Biochemist: What is the target, and where does the nanobody sit on it?

Structural biologist: It is the PH domain of human Rho GTPase-activating protein 12. The nanobody covers a sheet of strands bearing aromatic and aliphatic side chains, along with a neighboring loop. Every structure and effect here is predicted, and none rests on a binding measurement.

Biochemist: Here are the sequences, each numbered consecutively, with no antibody numbering scheme.

Target: DQEKYGLLNVTKIAENGKKVRKNWLSSWAVLQGSSLLFTKTQGSSTSWFGSNQSKPEFTVDLKGATIEMASKDKSSKKNVFELKTRQGTELLIQSDNDTVINDWFKVLSSTIN

Starting nanobody: EVQLVESGGGLVQPGGSLRLSCAASRFTYRIILMYWVRQAPGKGLEWVSEIIVDDGTTKYPDSVKGRFTISRDNAKNTLYLQMNSLRPEDTAVYYCAALAIRVIDLRIYITSDYRGQGTLVTVSS

Predicted structure:
Amino acid sequence: DQEKYGLLNVTKIAENGKKVRKNWLSSWAVLQGSSLLFTKTQGSSTSWFGSNQSKPEFTVDLKGATIEMASKDKSSKKNVFELKTRQGTELLIQSDNDTVINDWFKVLSSTIN
Amino acid sequence: EVQLVESGGGLVQPGGSLRLSCAASRFTYRIILMYWVRQAPGKGLEWVSEIIVDDGTTKYPDSVKGRFTISRDNAKNTLYLQMNSLRPEDTAVYYCAALAIRVIDLRIYITSDYRGQGTLVTVSS
């Protein structure tokens, strides 16, 4: 079973096949089976201590999805890949750490294929 | 559930070093982030370091950057804080803390309330 956890920067760029405005958020990402889940968060390091929060999640089905490293047309950020789902959701996924993003790209590519 | 126990505090002279440990036990849920906070006498909590468990990414505030190093031994579920070039203003109770995650029916639940009882570090001549 593939499971992977990490903190990633993510934005939708399309939903139900229609373009949406980018809104980059820092999110905990969880890969479980063929599902990629994101929890909305206000930040990784500034929401310290003393708060037990259940965050809303956002789920992406990887069956039939495609993944590719993003061109500069899609984002000026470095270390970005694009994920397109069968359902018409398109995401850009990013990390400032190239090792992190490359590892996620590899694992997600493997899960899709 | 998760239990965290800090150790390694003590009295040390300015310029000295200490290594704090935090033993984590009884994981029902996956720990995704571990971190240290401190509380100086009469003051609020101050974040001093964090480590993302799965990829090892660390982060520090300017007040300790270059002097403190967070690390983790995955095999032992132990978190460390190496503190060098200690100053009197580093005097505080140091707490280790963790963020745990669980996934139930494709929903994510994050719990951030785990912390230990703390270990006292006193930096004084």
């Amino acid at each position: 079973d593939q499971e992977k956890y990490g903190l990633l920067n993510v934005t939708k760029i399309a939903e139900n096949g229609k373009k949406v405005r980018k809104n980059w958020l820092s999110s905990w990402a969880v890969l479980q089976g063929s599902s990629l889940l994101f929890t909305k968060t206000q930040g990784s390091s500034t929401s310290w201590f003393g708060s037990n929060q259940s965050k809303p999640e956002f789920t992406v089905d990887l069956k039939g999805a495609t993944i590719e490293m993003a061109s500069k047309d899609k984002s000026s950020k470095k270390n970005v890949f694009e994920l397109k789902t069968r359902q018409g959701t398109e995401l850009l996924i990013q990390s400032d750490n190239d090792t992190v993003i490359n590892d996620w790209f590899k694992v997600l590519s493997s899960t899709i294929n | 559930e998760v239990q965290l126990v800090e150790s390694g505090g003590g009295l040390v002279q300015p310029g000295g070093s200490l290594r704090l440990s935090c033993a984590a036990s009884r994981f029902t849920y996956r720990i995704i982030l571990m971190y240290w906070v401190r509380q100086a006498p009469g003051k609020g909590l101050e974040w001093v370091s964090e480590i993302i468990v799965d990829d090892g990414t660390t982060k520090y505030p300017d007040s300790v950057k270059g002097r403190f190093t967070i690390s983790r031994d995955n095999a032992k579920n132990t978190l460390y804080l190496q503190m060098n070039s200690l100053r009197p203003e580093d005097t505080a109770v140091y707490y280790c803390a963790a963020l745990a995650i669980r996934v139930i029916d494709l929903r994510i639940y994050i719990t951030s309330d785990y912390r230990g009882q703390g270990t006292l570090v006193t930096v004084s001549s």

What does the double mutation I32P and D54L do?

Structural biologist: It is predicted to weaken binding greatly. In the starting design, I32 in CDR1 rests against the target's Y5 and W28, while D54 in CDR2 only grazes that Y5. The variant has no reliable pose, so its contacts cannot show which mutation is responsible.

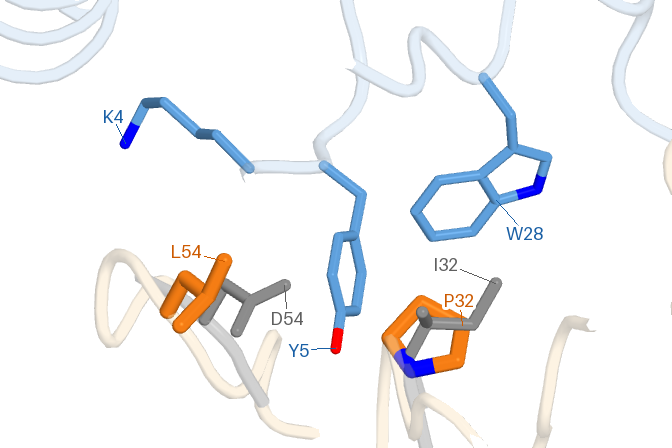
I32P and D54L near target K4, Y5 and W28, with old side chains gray, new ones orange and target residues blue. Dashes in these pictures mark polar contacts in a single prediction; the text follows the consensus of the predictions, so the two can differ.

Biochemist: And I32P alone?

Structural biologist: Computed binding again goes down sharply. Proline keeps the contact with target Y5 but loses W28, and binder I52 comes away from target L7. Isoleucine probably bridges the two rings in a way that proline, with its short reach and constrained backbone, cannot.

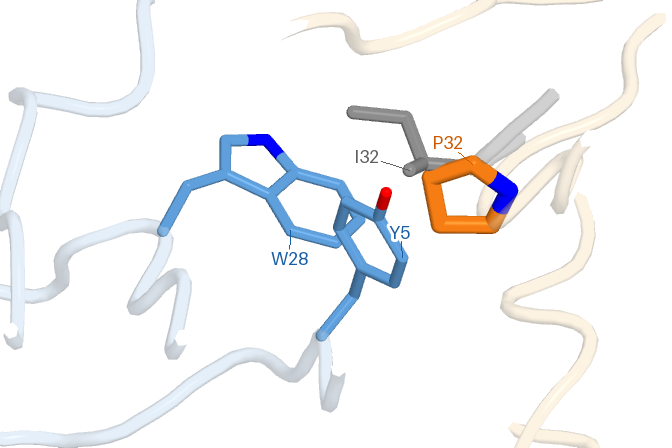
I32P beside target Y5 and W28.

Biochemist: What about L106V in CDR3?

Structural biologist: Predicted affinity decreases. Leucine lightly touches the target's S35, L37 and T59, and the shorter valine brushes L37, E57 and T59. Such faint contacts do not explain the loss.

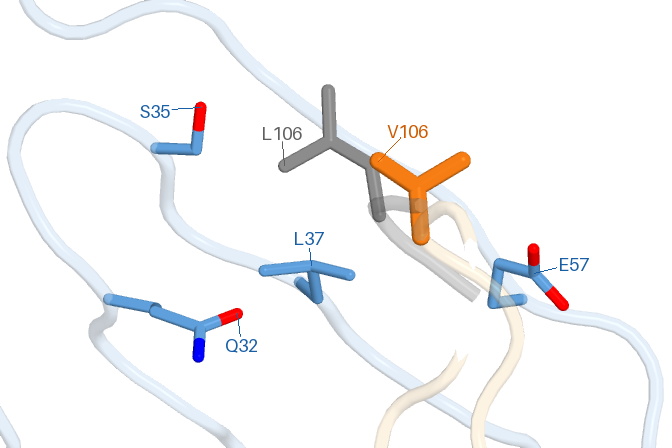
L106V near target Q32, S35, L37 and E57.

Biochemist: How does R30M in CDR1 fare?

Structural biologist: It is computed to be very unfavorable. Arginine lies against target Y5, whereas the variant cannot be placed with confidence. Methionine is also long but has no charge, so an attraction between the cation and the aromatic ring may matter.

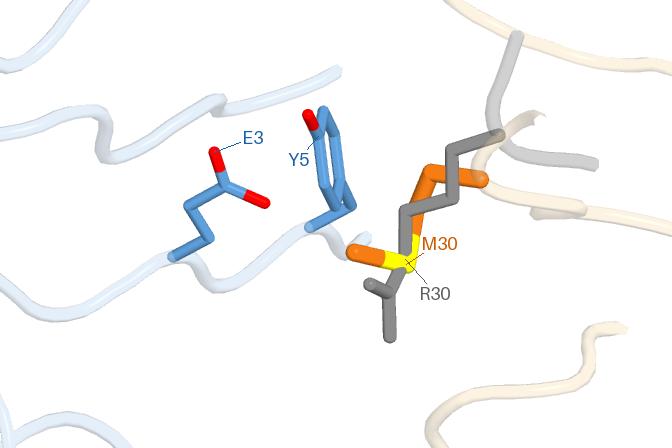
R30M beside target E3 and Y5.

Biochemist: Suppose CDR3 takes both L99F and I108P.

Structural biologist: That is predicted to impair binding severely. L99 contacts the target's W28, and I108 its V30, L37, F38 and T39. No dependable pose emerges afterward. Phenylalanine might crowd the tryptophan, or proline might distort the loop.

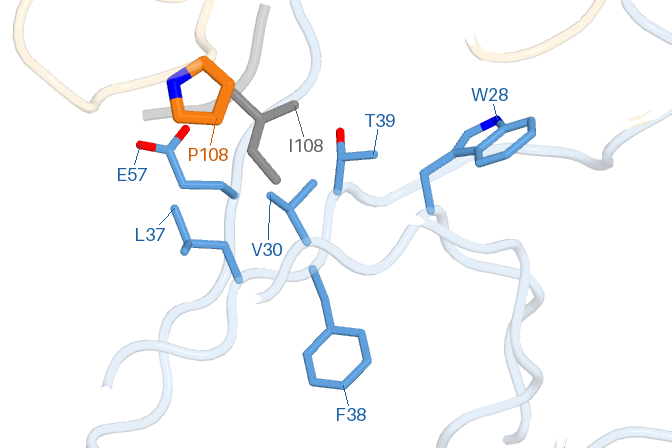
I108P, with the variant laid onto the earlier pose, near target V30, L37, F38 and T39.

Biochemist: What happens with R107Y in the same loop?

Structural biologist: Computed binding goes down. Arginine skims target L37, while tyrosine settles against target K55. Binder Y35 gains a contact with target S44 and binder S112 a hydrogen bond to the target's S47 backbone, but framework V37 loses target F49. These mixed changes offer no clear cause.

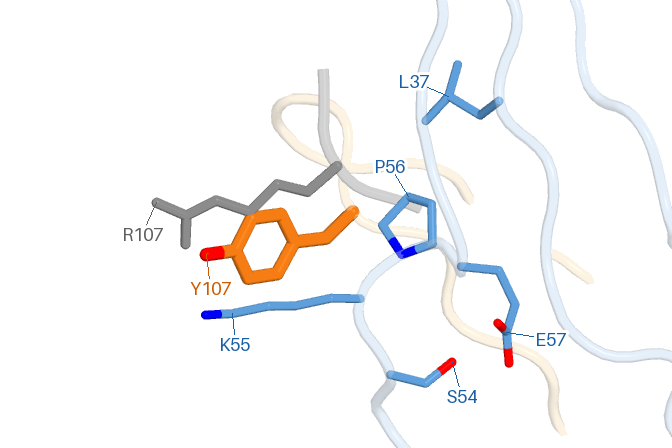
R107Y near target L37, K55 and E57.

Biochemist: And R30Y together with R107S?

Structural biologist: Predicted affinity decreases steeply. Y30 keeps the contact with target Y5 and adds packing and a hydrogen bond with E3, while S107 just reaches target P56. The contacts look no poorer, so the removal of two positive charges may be the cost.

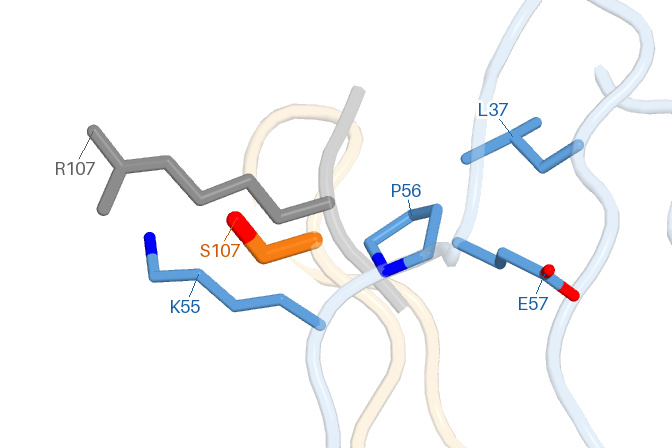
R107S near target L37, P56 and E57.

Biochemist: What does S112T do in CDR3?

Structural biologist: Computed binding is essentially unchanged. Serine's hydrogen bond to the backbone of target S51 gives way to light contacts with W48 and S51. A new backbone hydrogen bond from binder I108 to target E57 may compensate. The starting nanobody remains the best design so far.

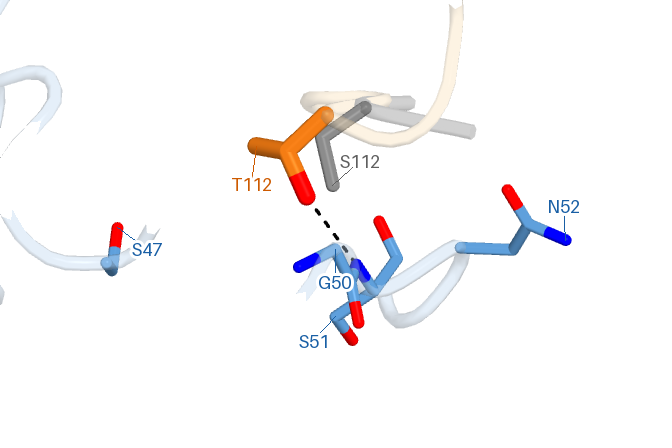
S112T near target G50, S51 and N52.

Biochemist: How about I108Y with Y109V?

Structural biologist: This pair is predicted to strengthen binding. Position 108 leaves the target patch of V30, L37, F38 and T39, and its tyrosine lies against target Q53. Where Y109 hardly met target S54, V109 forms a backbone-to-backbone hydrogen bond with it and contacts T39 and P56.

Binder V103, L106 and I110 also gain target L37, S35 and Q53, respectively, although binder V37 loses target F49 and V103 loses target Q32. CDR3 seems to reseat itself, perhaps because valine suits strand-like pairing, but neither mutation can take sole credit. Both are carried forward.

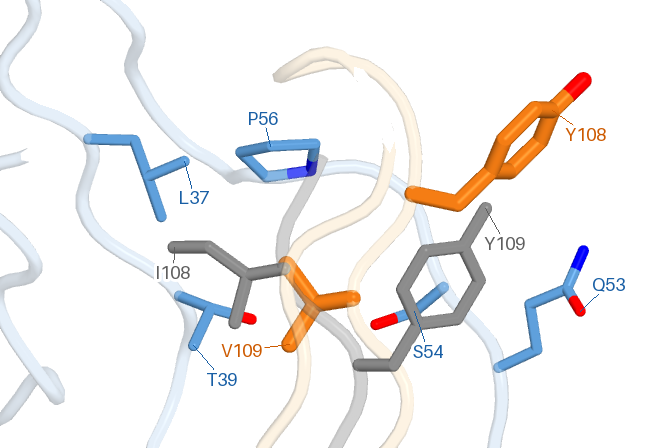
I108Y and Y109V, with the old binder laid onto the new pose, near target T39, Q53, S54 and P56.

Biochemist: On that background, what does V109A do?

Structural biologist: It is computed to be unfavorable. Alanine keeps the backbone bond to target S54 and the contact with T39 but loses P56. Binder L106 gains target Q32, which apparently does not make up for valine's two missing methyl groups.

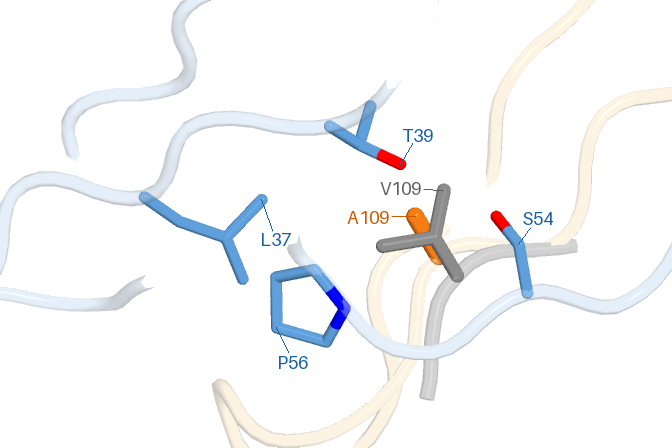
V109A beside target T39, S54 and P56.

Biochemist: And V103F with Y108S, both in CDR3?

Structural biologist: Computed binding goes down a long way. F103 keeps target V30 but trades L37 for Q32, and S108 only brushes target Q53, S54 and P56. Binder L106 and V109 lose target S35 and T39, respectively. Added bulk at one position, lost bulk at the other, or both may unseat the loop.

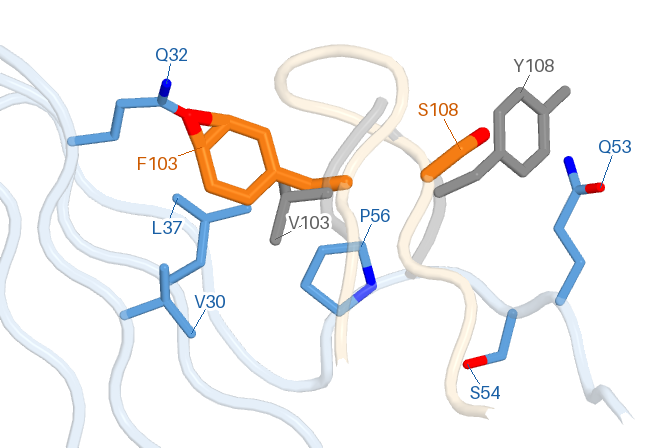
V103F and Y108S near target V30, Q32, L37 and Q53.

Biochemist: What about T111Q, further along CDR3?

Structural biologist: Predicted affinity increases. Threonine pairs its backbone with that of target N52. Glutamine preserves the pairing, adds a hydrogen bond to the backbone of target K40 and rests against Q42. Its longer, amide-tipped side chain probably reaches polar partners that threonine cannot. T111Q joins the best design so far.

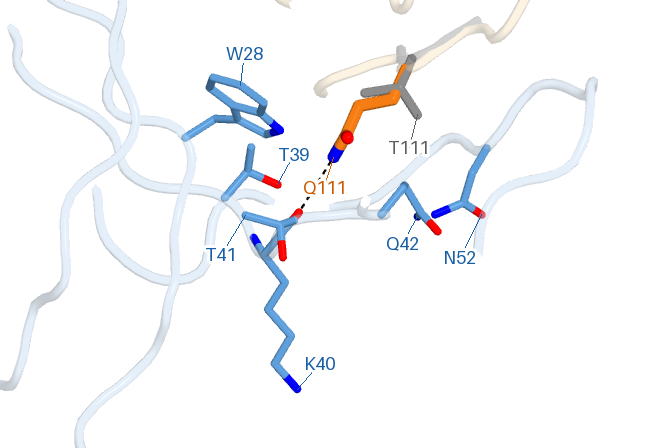
T111Q among target K40, Q42 and N52.

Biochemist: How do D54V and S112N fare together?

Structural biologist: They are predicted to weaken binding markedly. In the best design so far, D54 sits against target Y5, whereas valine only grazes Y5 and G6. N112 hydrogen-bonds to target S51, as serine does. The visible loss is at binder position 54, though either mutation could contribute.

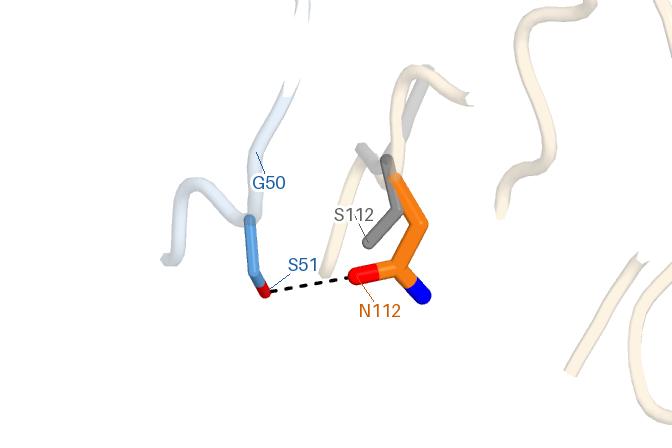
S112N beside target G50 and S51.

Biochemist: What if CDR1 takes R30L and Y35Q?

Structural biologist: The combination is computed to be highly unfavorable. It removes the arginine on target Y5 and a tyrosine that now lightly touches target W48 and F49, and leaves no trustworthy pose. That echoes R30M, but Y35Q may share the blame.

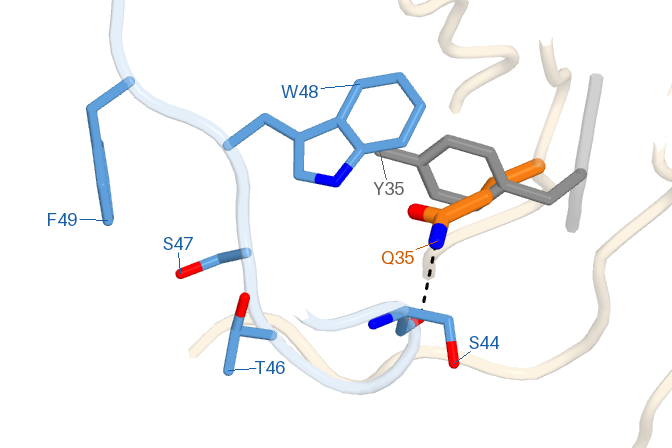
Y35Q near target S44, W48 and F49.

Biochemist: And Y35Q paired with Y114W in CDR3?

Structural biologist: Predicted affinity decreases greatly. Q35 shifts to faint contacts with target G43, S44 and S45. Y114 skims target F49, but W114 finds no consistent partner. Framework R115 moves from target F49 to W48, and binder S112 gains packing with target S51. A looser fit around the target's F49 is one possible cause.

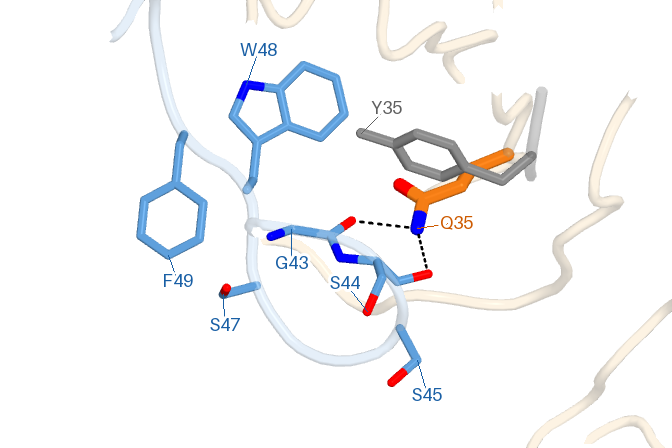
Y35Q near target G43, S44, S45, W48 and F49.

Biochemist: What about D54N with Y108I?

Structural biologist: This variant is predicted to impair binding substantially. N54 swaps packing against target Y5 for a hydrogen bond to its backbone. I108 returns to target V30, L37, F38 and T39, while binder L99, V103 and L106 lose target W28, L37 and S35, respectively. Isoleucine may fill that patch at its neighbors' expense, though its effect cannot be separated from that of D54N.

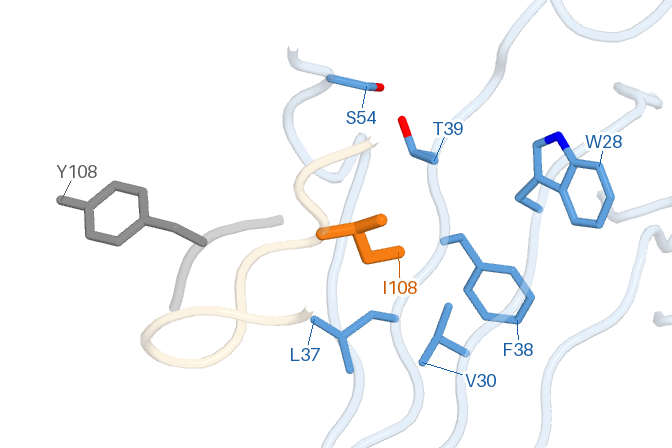
Y108I, with the old binder laid onto the new pose, near target V30, L37, F38 and T39.

Biochemist: What does L33T do in CDR1?

Structural biologist: Computed binding goes down. Both residues contact target W28, and binder S112 gains packing with target S51, so no lost contact explains it. Smaller, more polar threonine probably covers the ring less well.

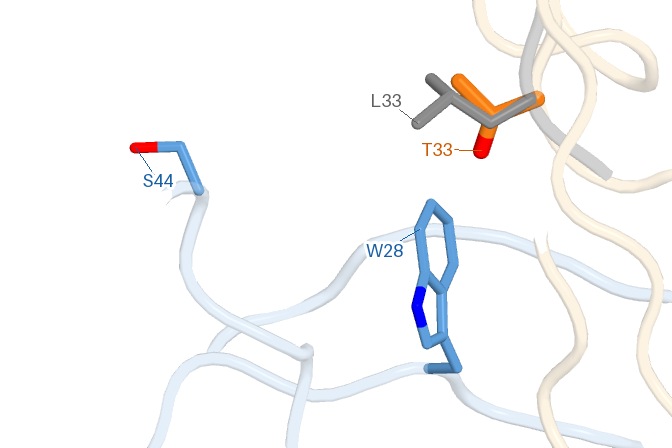
L33T beside target W28 and S44.

Biochemist: And R30Y with I52E in CDR2?

Structural biologist: They are predicted to weaken binding sharply. Y30 retains target Y5 and hydrogen-bonds to E3 and Q32. However, I52 nestles against target L7 and W28, whereas glutamate scarcely reaches L7. Binder L33 shifts from target W28 to G43, binder D54 shifts from target Y5 to W28, and binder D55 loses target V100. A charge on this hydrophobic patch is plausibly disruptive, although every variant lacking R30 also fares badly.

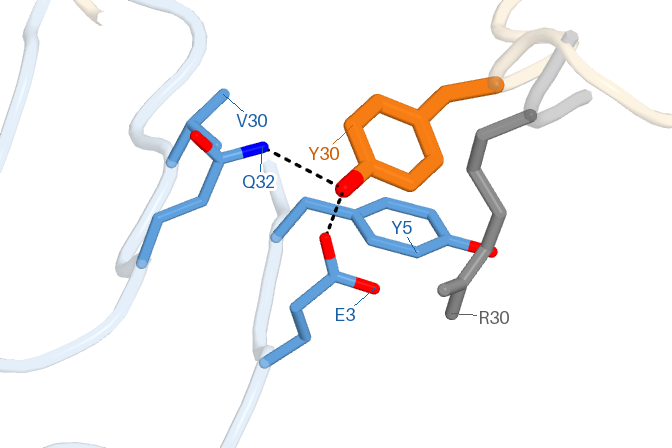
R30Y near target E3, Y5 and Q32.

Biochemist: Which design is best overall?

Structural biologist: The one carrying I108Y, Y109V and T111Q, which together are predicted to improve binding over the start. Its interface is modelled with confidence.

Final nanobody: EVQLVESGGGLVQPGGSLRLSCAASRFTYRIILMYWVRQAPGKGLEWVSEIIVDDGTTKYPDSVKGRFTISRDNAKNTLYLQMNSLRPEDTAVYYCAALAIRVIDLRYVIQSDYRGQGTLVTVSS

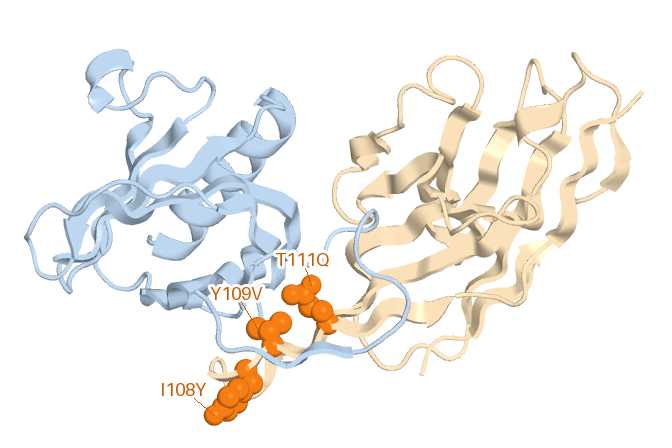
The final complex, with the target pale blue, the binder pale orange and side chains that differ from the start as orange spheres.

Biochemist: So what does this target want from a binder?

Structural biologist: The predictions favor hydrophobic cover for the target's Y5, L7 and W28, supplied by binder I32, L33, I52, L99 and I101, with R30 and D54 also against that tyrosine. Binder V103 and L106 cover the strands around target V30, S35 and L37, while framework V37, L45 and R115 meet the target loop bearing W48 and F49.

In CDR3, they favor backbone pairing with target S54, N52 and G50 through binder positions 109, 111 and 113. The preferred side chains are tyrosine at 108 together with valine at 109, which reaches target T39 and P56, and a long polar glutamine at 111. Position 112 accepts serine or threonine, at least in the starting design.

They argue against proline at binder position 32, smaller residues at 33 or 106, alanine at 109, and replacing R30 or R107. Charge at 52, bulk at 103 and changes at 35 or 54 look risky too, though that evidence comes only from double mutations. New hydrogen bonds appear most useful when the surrounding packing survives.